# Nanobody variants against the RNA-binding protein YhbY

The target was YhbY from Bacillota, a small RNA-binding protein involved in ribosome assembly.

Target sequence: MLTGKQRSYLRSLTNTLEPVLIIGKNGVTENVIKQLDDLLEARELIKIKLLDNSGLSAKEVASEVCDILKSQYVQSIGSKFTIYRESKEPLINIPK

Starting nanobody (VHH) sequence: ELQLVESGGGLVQAGGSLTVSCAASGRTSDIYIMAWSRQAPGKERELVAGITYDGATNYADTVKGRFTISRDNAKNTLYLQMNSLKPEDTAMYYCAARLGGRGPRRGSPVYWGQGTQVTVSG

Computed backbone of the complex, before any changes:
Amino acid sequence: MLTGKQRSYLRSLTNTLEPVLIIGKNGVTENVIKQLDDLLEARELIKIKLLDNSGLSAKEVASEVCDILKSQYVQSIGSKFTIYRESKEPLINIPK
Amino acid sequence: ELQLVESGGGLVQAGGSLTVSCAASGRTSDIYIMAWSRQAPGKERELVAGITYDGATNYADTVKGRFTISRDNAKNTLYLQMNSLKPEDTAMYYCAARLGGRGPRRGSPVYWGQGTQVTVSG
């Protein structure tokens, strides 16, 4: 549950991130979910890219991933989306 | 195995400046994010500032405009420049790091240093 202020802050951090995972035609598989779960715990804020010809919507994939992983949507631009989840030992300050 | 060693703490008068450093050794190429946390006597540890591998910085509201986090990747050293210090900044300052750059996808623990004491007298 991110406020508008918190989402805006996370967007400012997102601009320099490189995608950490590419999702292909098979979409959100169990293997993809397992990888994203590990990446969220390790990094808290991650950017994901969809293959250009995957036929998938970044917005829809981000929504599905966030529902499954209990992560927060930050933004989607083109074929990329960014999600956030506080780790057990957080290292990113989020404004309160 | 990643090791973090803080230095540069000391006694400084209110309004003064101090820079603390954290030297990282071991698996430094895998570091994704580094941060400074602090703990004052009788208080919970609080995250002060963080910096990602890509250079994005974040700060606690209590230190914005006064503190600057930076990282020298060639020296594997994290810095916290503290200006306009207040007695409320008195705390043990800890360096923290999390792996996850180009390395394993699995989550990694947060590595902590032993801390360096900063005391601000008014």

The site on the target combined helical residues, including Y9, L13, T16, D38 and E41 to R43, with loop residues such as L17, E18, V20, E44, S87 and E89 to N93. It offered nonpolar side chains to pack against, charged groups, and backbone available for hydrogen bonding.

Residues are numbered sequentially along each chain, not by an antibody scheme, and every mutation was in the binder. All structures and binding effects described here are computed predictions, not experimental findings.

## Variant 1: A35M

It seemed that A35M, when placed in the starting design, was unfavorable to predicted binding. Binder A35, in CDR1, had packed against target L91, whereas the methionine variant could not be placed on the target with confidence. Alanine contributes only a methyl group, and the longer side chain probably lacked room despite also being nonpolar. The starting design remained the running best.

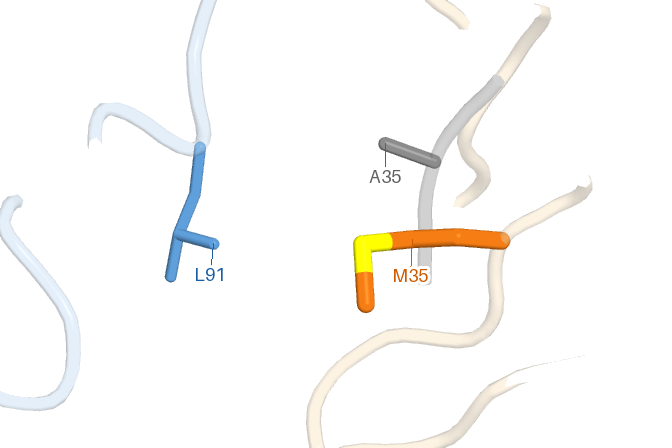
A35M beside target L91, with the old side chain in gray, the new one in orange and the target in blue. Dashes in these pictures mark polar contacts in a single prediction; a bond that most other predictions lack is treated as absent in the text.

## Variant 2: G100S

With G100S introduced, the predicted affinity of the binder for the target fell. Binder G100, in CDR3, had hydrogen-bonded to target R43 through its own backbone, and the serine variant had no reliable binding geometry. Glycine reaches backbone angles that other residues find costly, so even a small side chain may have disturbed the loop.

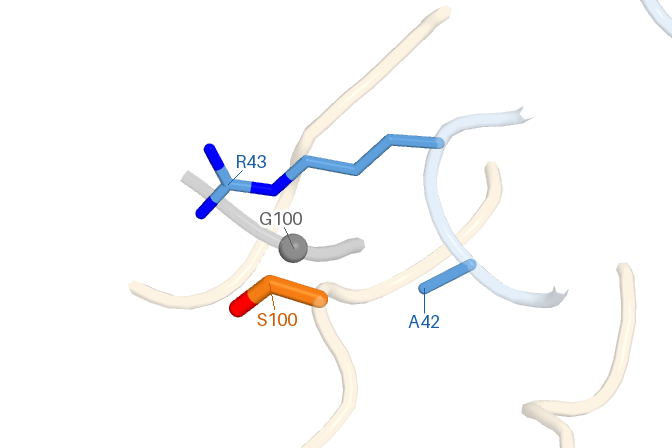
G100S with target A42 and R43.

## Variant 3: D54L

As I read the prediction, D54L was a loss for binding. Binder D54, in CDR2, had rested against target T16, but with leucine the arrangement of the complex became uncertain. The two side chains branch alike, which suggests that aspartate's polarity mattered beside the threonine and the adjoining loop backbone.

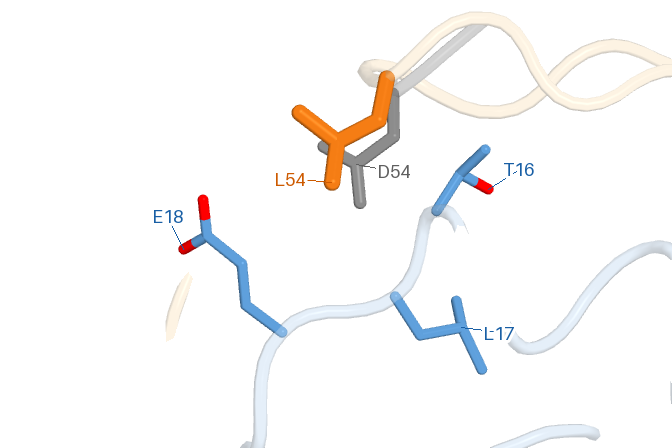
D54L with target T16, L17 and E18.

## Variant 4: R98V

Following R98V, the modeled complex showed impaired binding. Binder R98, in CDR3, had packed against target A42 and hydrogen-bonded to S87 and the backbone of E89. No convincing complex emerged with valine. Short and without side-chain hydrogen-bond donors, it presumably could not span the target's helix and loop as arginine had.

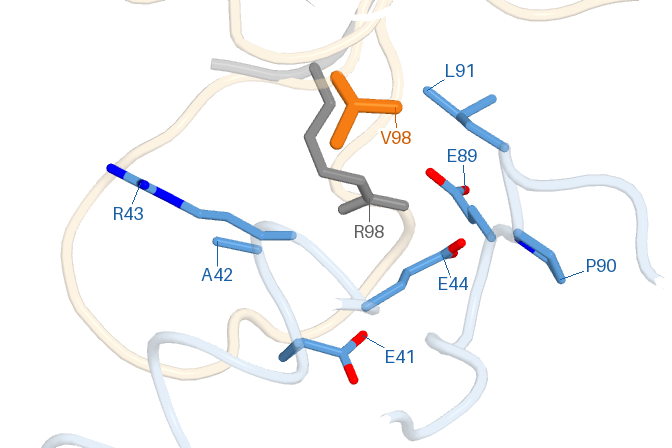
R98V laid onto the earlier design's pose, with target residues including A42, E44, E89 and L91.

## Variant 5: G100K

The mutation modeled here was G100K, and it appeared to impair binding. The glycine design had a backbone hydrogen bond to target R43, while the lysine variant found no dependable placement. A positive charge near arginine could be unwelcome, but neutral serine had also lost ground, making the removal of glycine the simpler explanation.

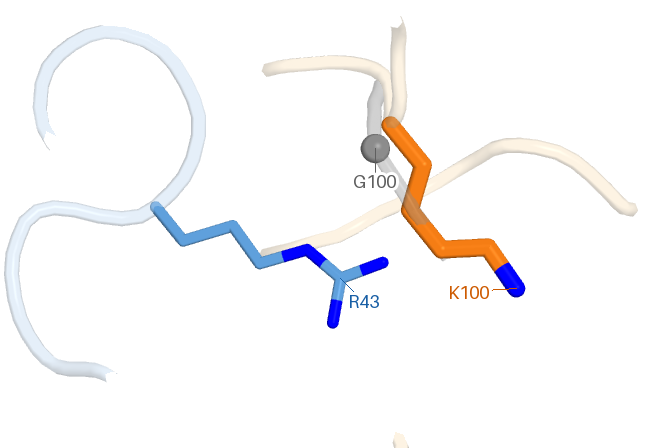
G100K overlaid on the earlier design's pose, beside target R43.

## Variant 6: V110H

Placed in the running best, V110H seemed unfavorable to predicted binding. Binder V110, in CDR3, had lain against target E89 and L91, and its backbone had hydrogen-bonded to E89. The variant's structure was too uncertain to assign contacts. Histidine's larger, more polar ring may have fitted poorly against the leucine.

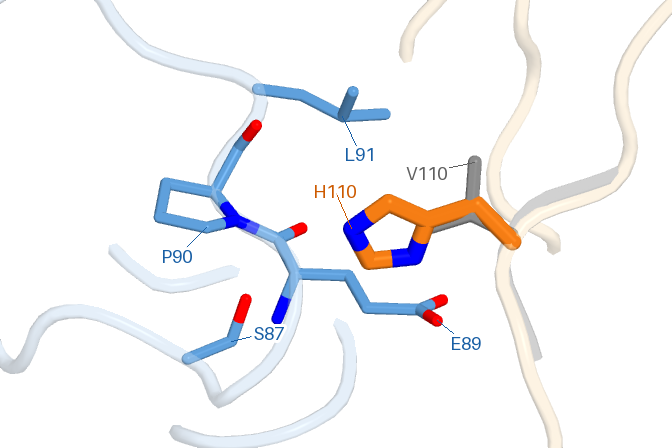
V110H laid onto the earlier design's pose, with target S87, E89, P90 and L91.

## Variant 7: A56S

With A56S introduced, the computed affinity dropped. Binder A56, in CDR2, had only grazed target L13 and T16, and the serine variant gave no trustworthy complex. An added hydroxyl might be awkward against that partly nonpolar surface, though such light contacts did not settle the cause. The starting design was still the running best.

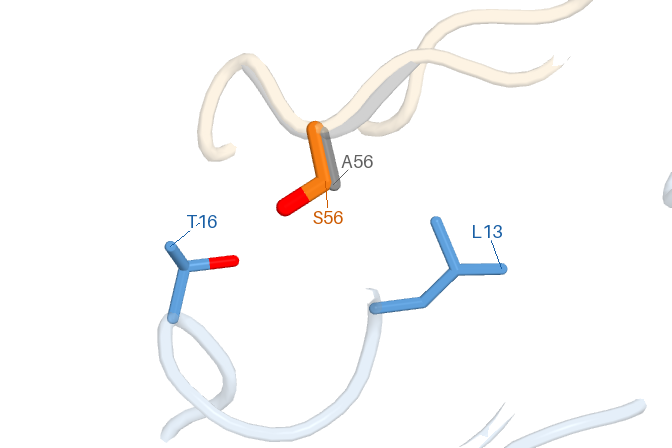
A56S overlaid on the earlier design's pose, with target L13 and T16.

## Variant 8: N58R

The way I saw it, N58R was a predicted gain for binding. Binder N58, in CDR2, had packed against target Y9 and I92 and hydrogen-bonded to both the backbone and the side chain of N93. Arginine kept the packing and the bond to the backbone, exchanging the other bond for packing against N93.

Elsewhere, binder S108 came to rest on target E41, while binder V110 lost its backbone hydrogen bond to E89. The broader packing may have outweighed the lost bonds. N58R was carried forward into the running best.

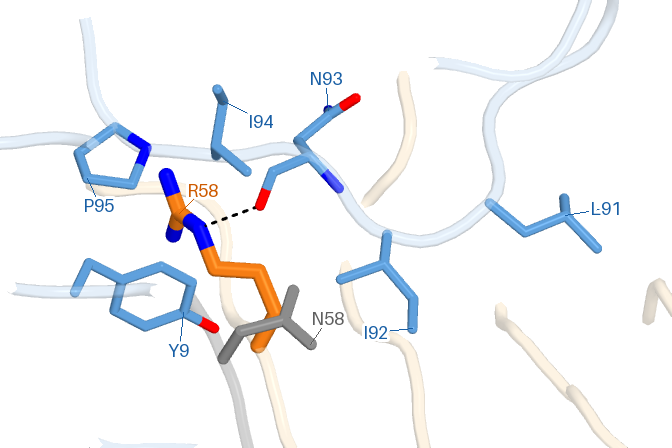
N58R with target Y9 and the stretch from L91 to P95.

## Variant 9: L99I

Following L99I, the complex showed greatly impaired binding in the prediction. Binder L99, in CDR3, had merely brushed target A42, yet the isoleucine variant could not be positioned reliably. The contacts did not explain so large a loss. Isoleucine branches closer to the backbone and might have changed the loop's shape.

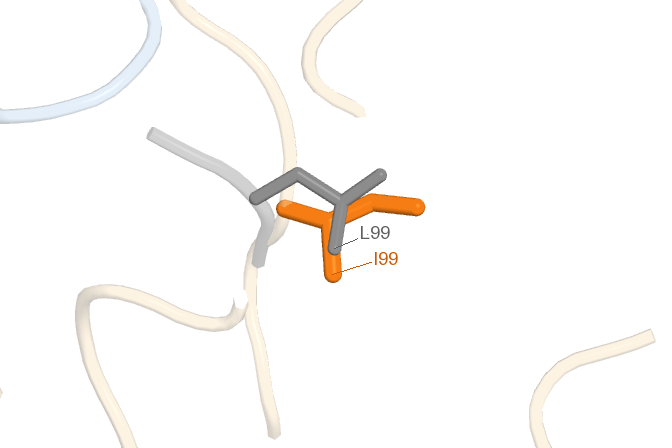
L99I, with no target residue near enough to be drawn.

## Variant 10: R106S

What was modeled in this case was R106S, and it appeared to impair binding severely. Binder R106, in CDR3, had made only glancing contact with target D38, and serine left the binding geometry unresolved. Opposite charges attract without tight packing, so arginine may have contributed more than its light contact suggested.

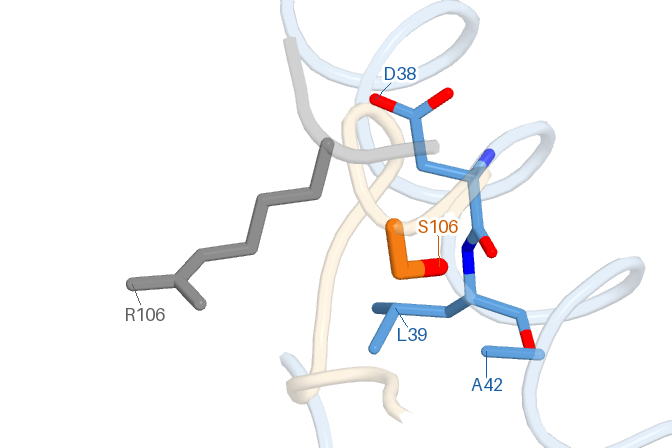
R106S laid onto the earlier design's pose, with target D38, L39 and A42.

## Variant 11: G101L

It seemed that G101L, when placed in the running best, was highly unfavorable to predicted binding. Binder G101, in CDR3, had sat just within reach of target D38, L39 and A42. The leucine variant had no well-defined position on the target. Its branched, nonpolar side chain may have been hard to accommodate where the loop passed the helix.

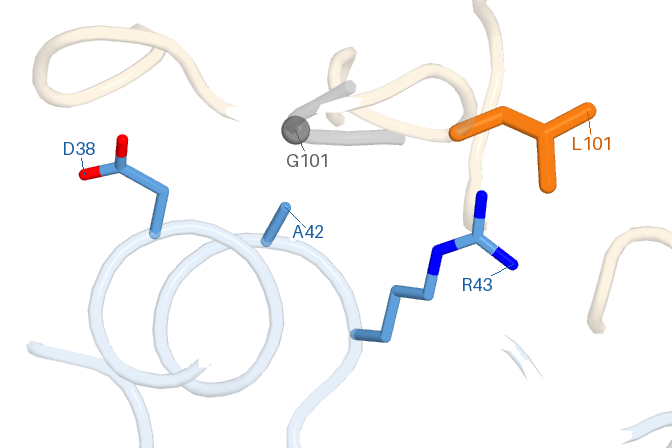
G101L overlaid on the earlier design's pose, with target D38, A42 and R43.

## Variant 12: P104R

With P104R introduced, the predicted affinity held about steady. Neither proline nor arginine at this CDR3 position made lasting contact with the target, which probably explains why such different side chains were tolerated. The mutation was not carried forward.

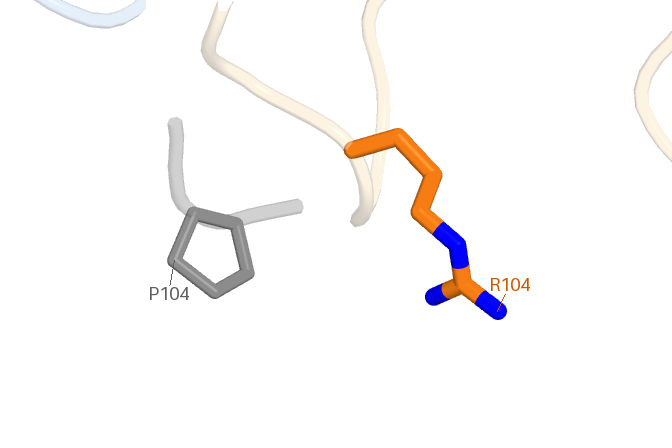
P104R, with the old binder laid onto the new pose and no target residue near enough to be drawn.

## Variant 13: G100W

As I read the prediction, G100W was a large loss for binding. Where glycine's backbone had hydrogen-bonded to target R43, tryptophan gave no credible interface. Small polar, charged and aromatic replacements had now all fared worse, suggesting that this position needed glycine's flexibility or its lack of a side chain.

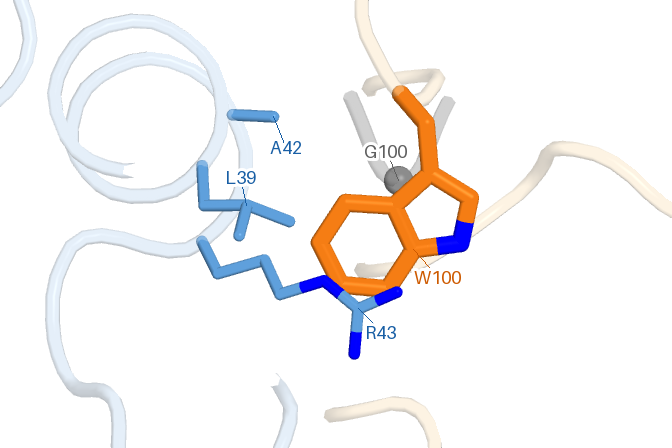
G100W laid onto the earlier design's pose, with target L39, A42 and R43.

## Variant 14: R58T

Following R58T, the modeled complex showed greatly improved binding. Like arginine, threonine packed against target Y9, I92 and N93 and hydrogen-bonded to the backbone of N93, so its own contacts did not explain the gain.

The difference appeared nearby: compared with the arginine design, binder D54 and A56 both gained packing against target T16. Compact threonine may have let CDR2 settle closer to the target while preserving its hold on the loop. T58 replaced R58 in the running best.

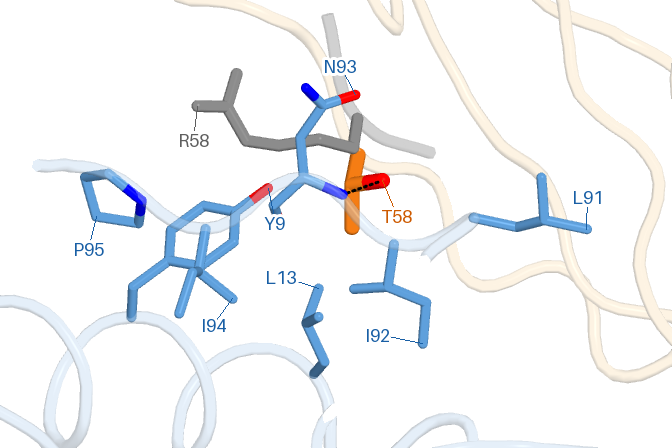
R58T with target Y9, L13 and the stretch from L91 to P95.

## Variant 15: P104R

Modeled here was P104R, now alongside T58, and it appeared to leave binding essentially unaffected. Again, neither the old nor the new residue engaged the target consistently, so the added charge apparently found no partner. The running best kept its proline.

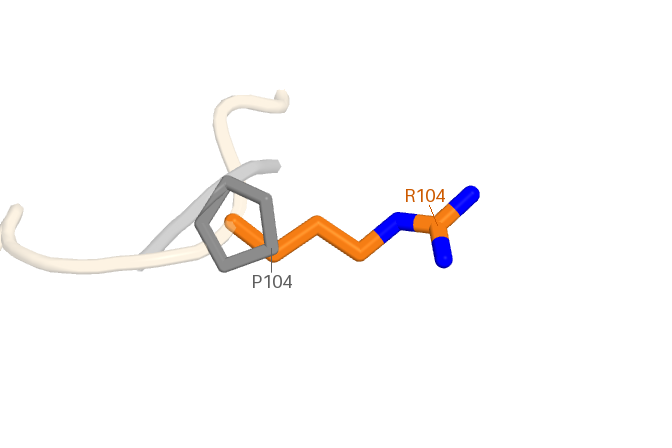
P104R, with no target residue close enough to appear.

## Variant 16: G101R

Placed in the running best, G101R seemed unfavorable to predicted binding. Glycine had only skimmed target D38, L39 and A42, whereas the backbone of R101 hydrogen-bonded to target R43. Binder P104 also gained packing against target Q35 and L39, and binder R102 no longer lay near the like charge of R43.

However, binder R98 and R102 lost their hydrogen bonds to the target backbone at A42 and V20, respectively. As with leucine, adding a side chain here probably disturbed CDR3, and the new contacts apparently did not repay the cost. Glycine was retained.

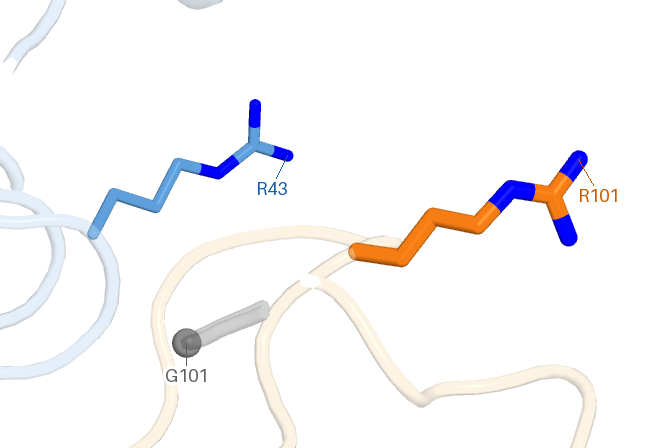
G101R beside target R43, with the old binder laid onto the new pose.

## The final design

The best design overall was variant 14, which differed from the start only by N58T, reached by way of arginine. Its predicted binding was far better than the starting design's, and its interface was modeled with confidence.

Final sequence: ELQLVESGGGLVQAGGSLTVSCAASGRTSDIYIMAWSRQAPGKERELVAGITYDGATTYADTVKGRFTISRDNAKNTLYLQMNSLKPEDTAMYYCAARLGGRGPRRGSPVYWGQGTQVTVSG

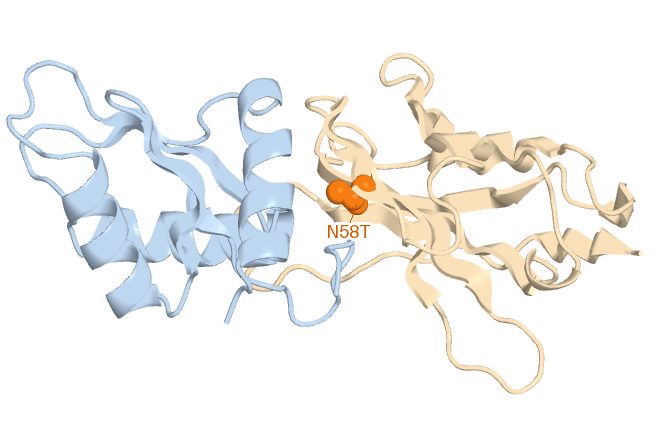
The whole final complex, with the target in pale blue, the binder in pale orange and the side chain changed by N58T as orange spheres.

## What this target wants from a binder

The predictions favored nonpolar side chains around target L91, supplied by binder I33, A35, L47 and V110. Larger replacements at positions 35 and 110 fared worse. In CDR2, they favored compact threonine at position 58 against target Y9, I92 and N93, and alanine at position 56 against T16. Aspartate suited position 54, where it finally packed against target T16 and L17 and hydrogen-bonded to the backbone of E18.

In CDR3, the predictions favored arginines with acidic partners: in the final model, binder R98 formed a salt bridge with target E44 alongside its hydrogen bonds, and binder R106 formed one with target D38. Arginine at position 104 added no clear benefit. The changes to avoid were shortening those paired arginines, swapping L99 for isoleucine, and adding side chains at G100 or G101, since even residues with little target contact appeared to matter for the loop's fit.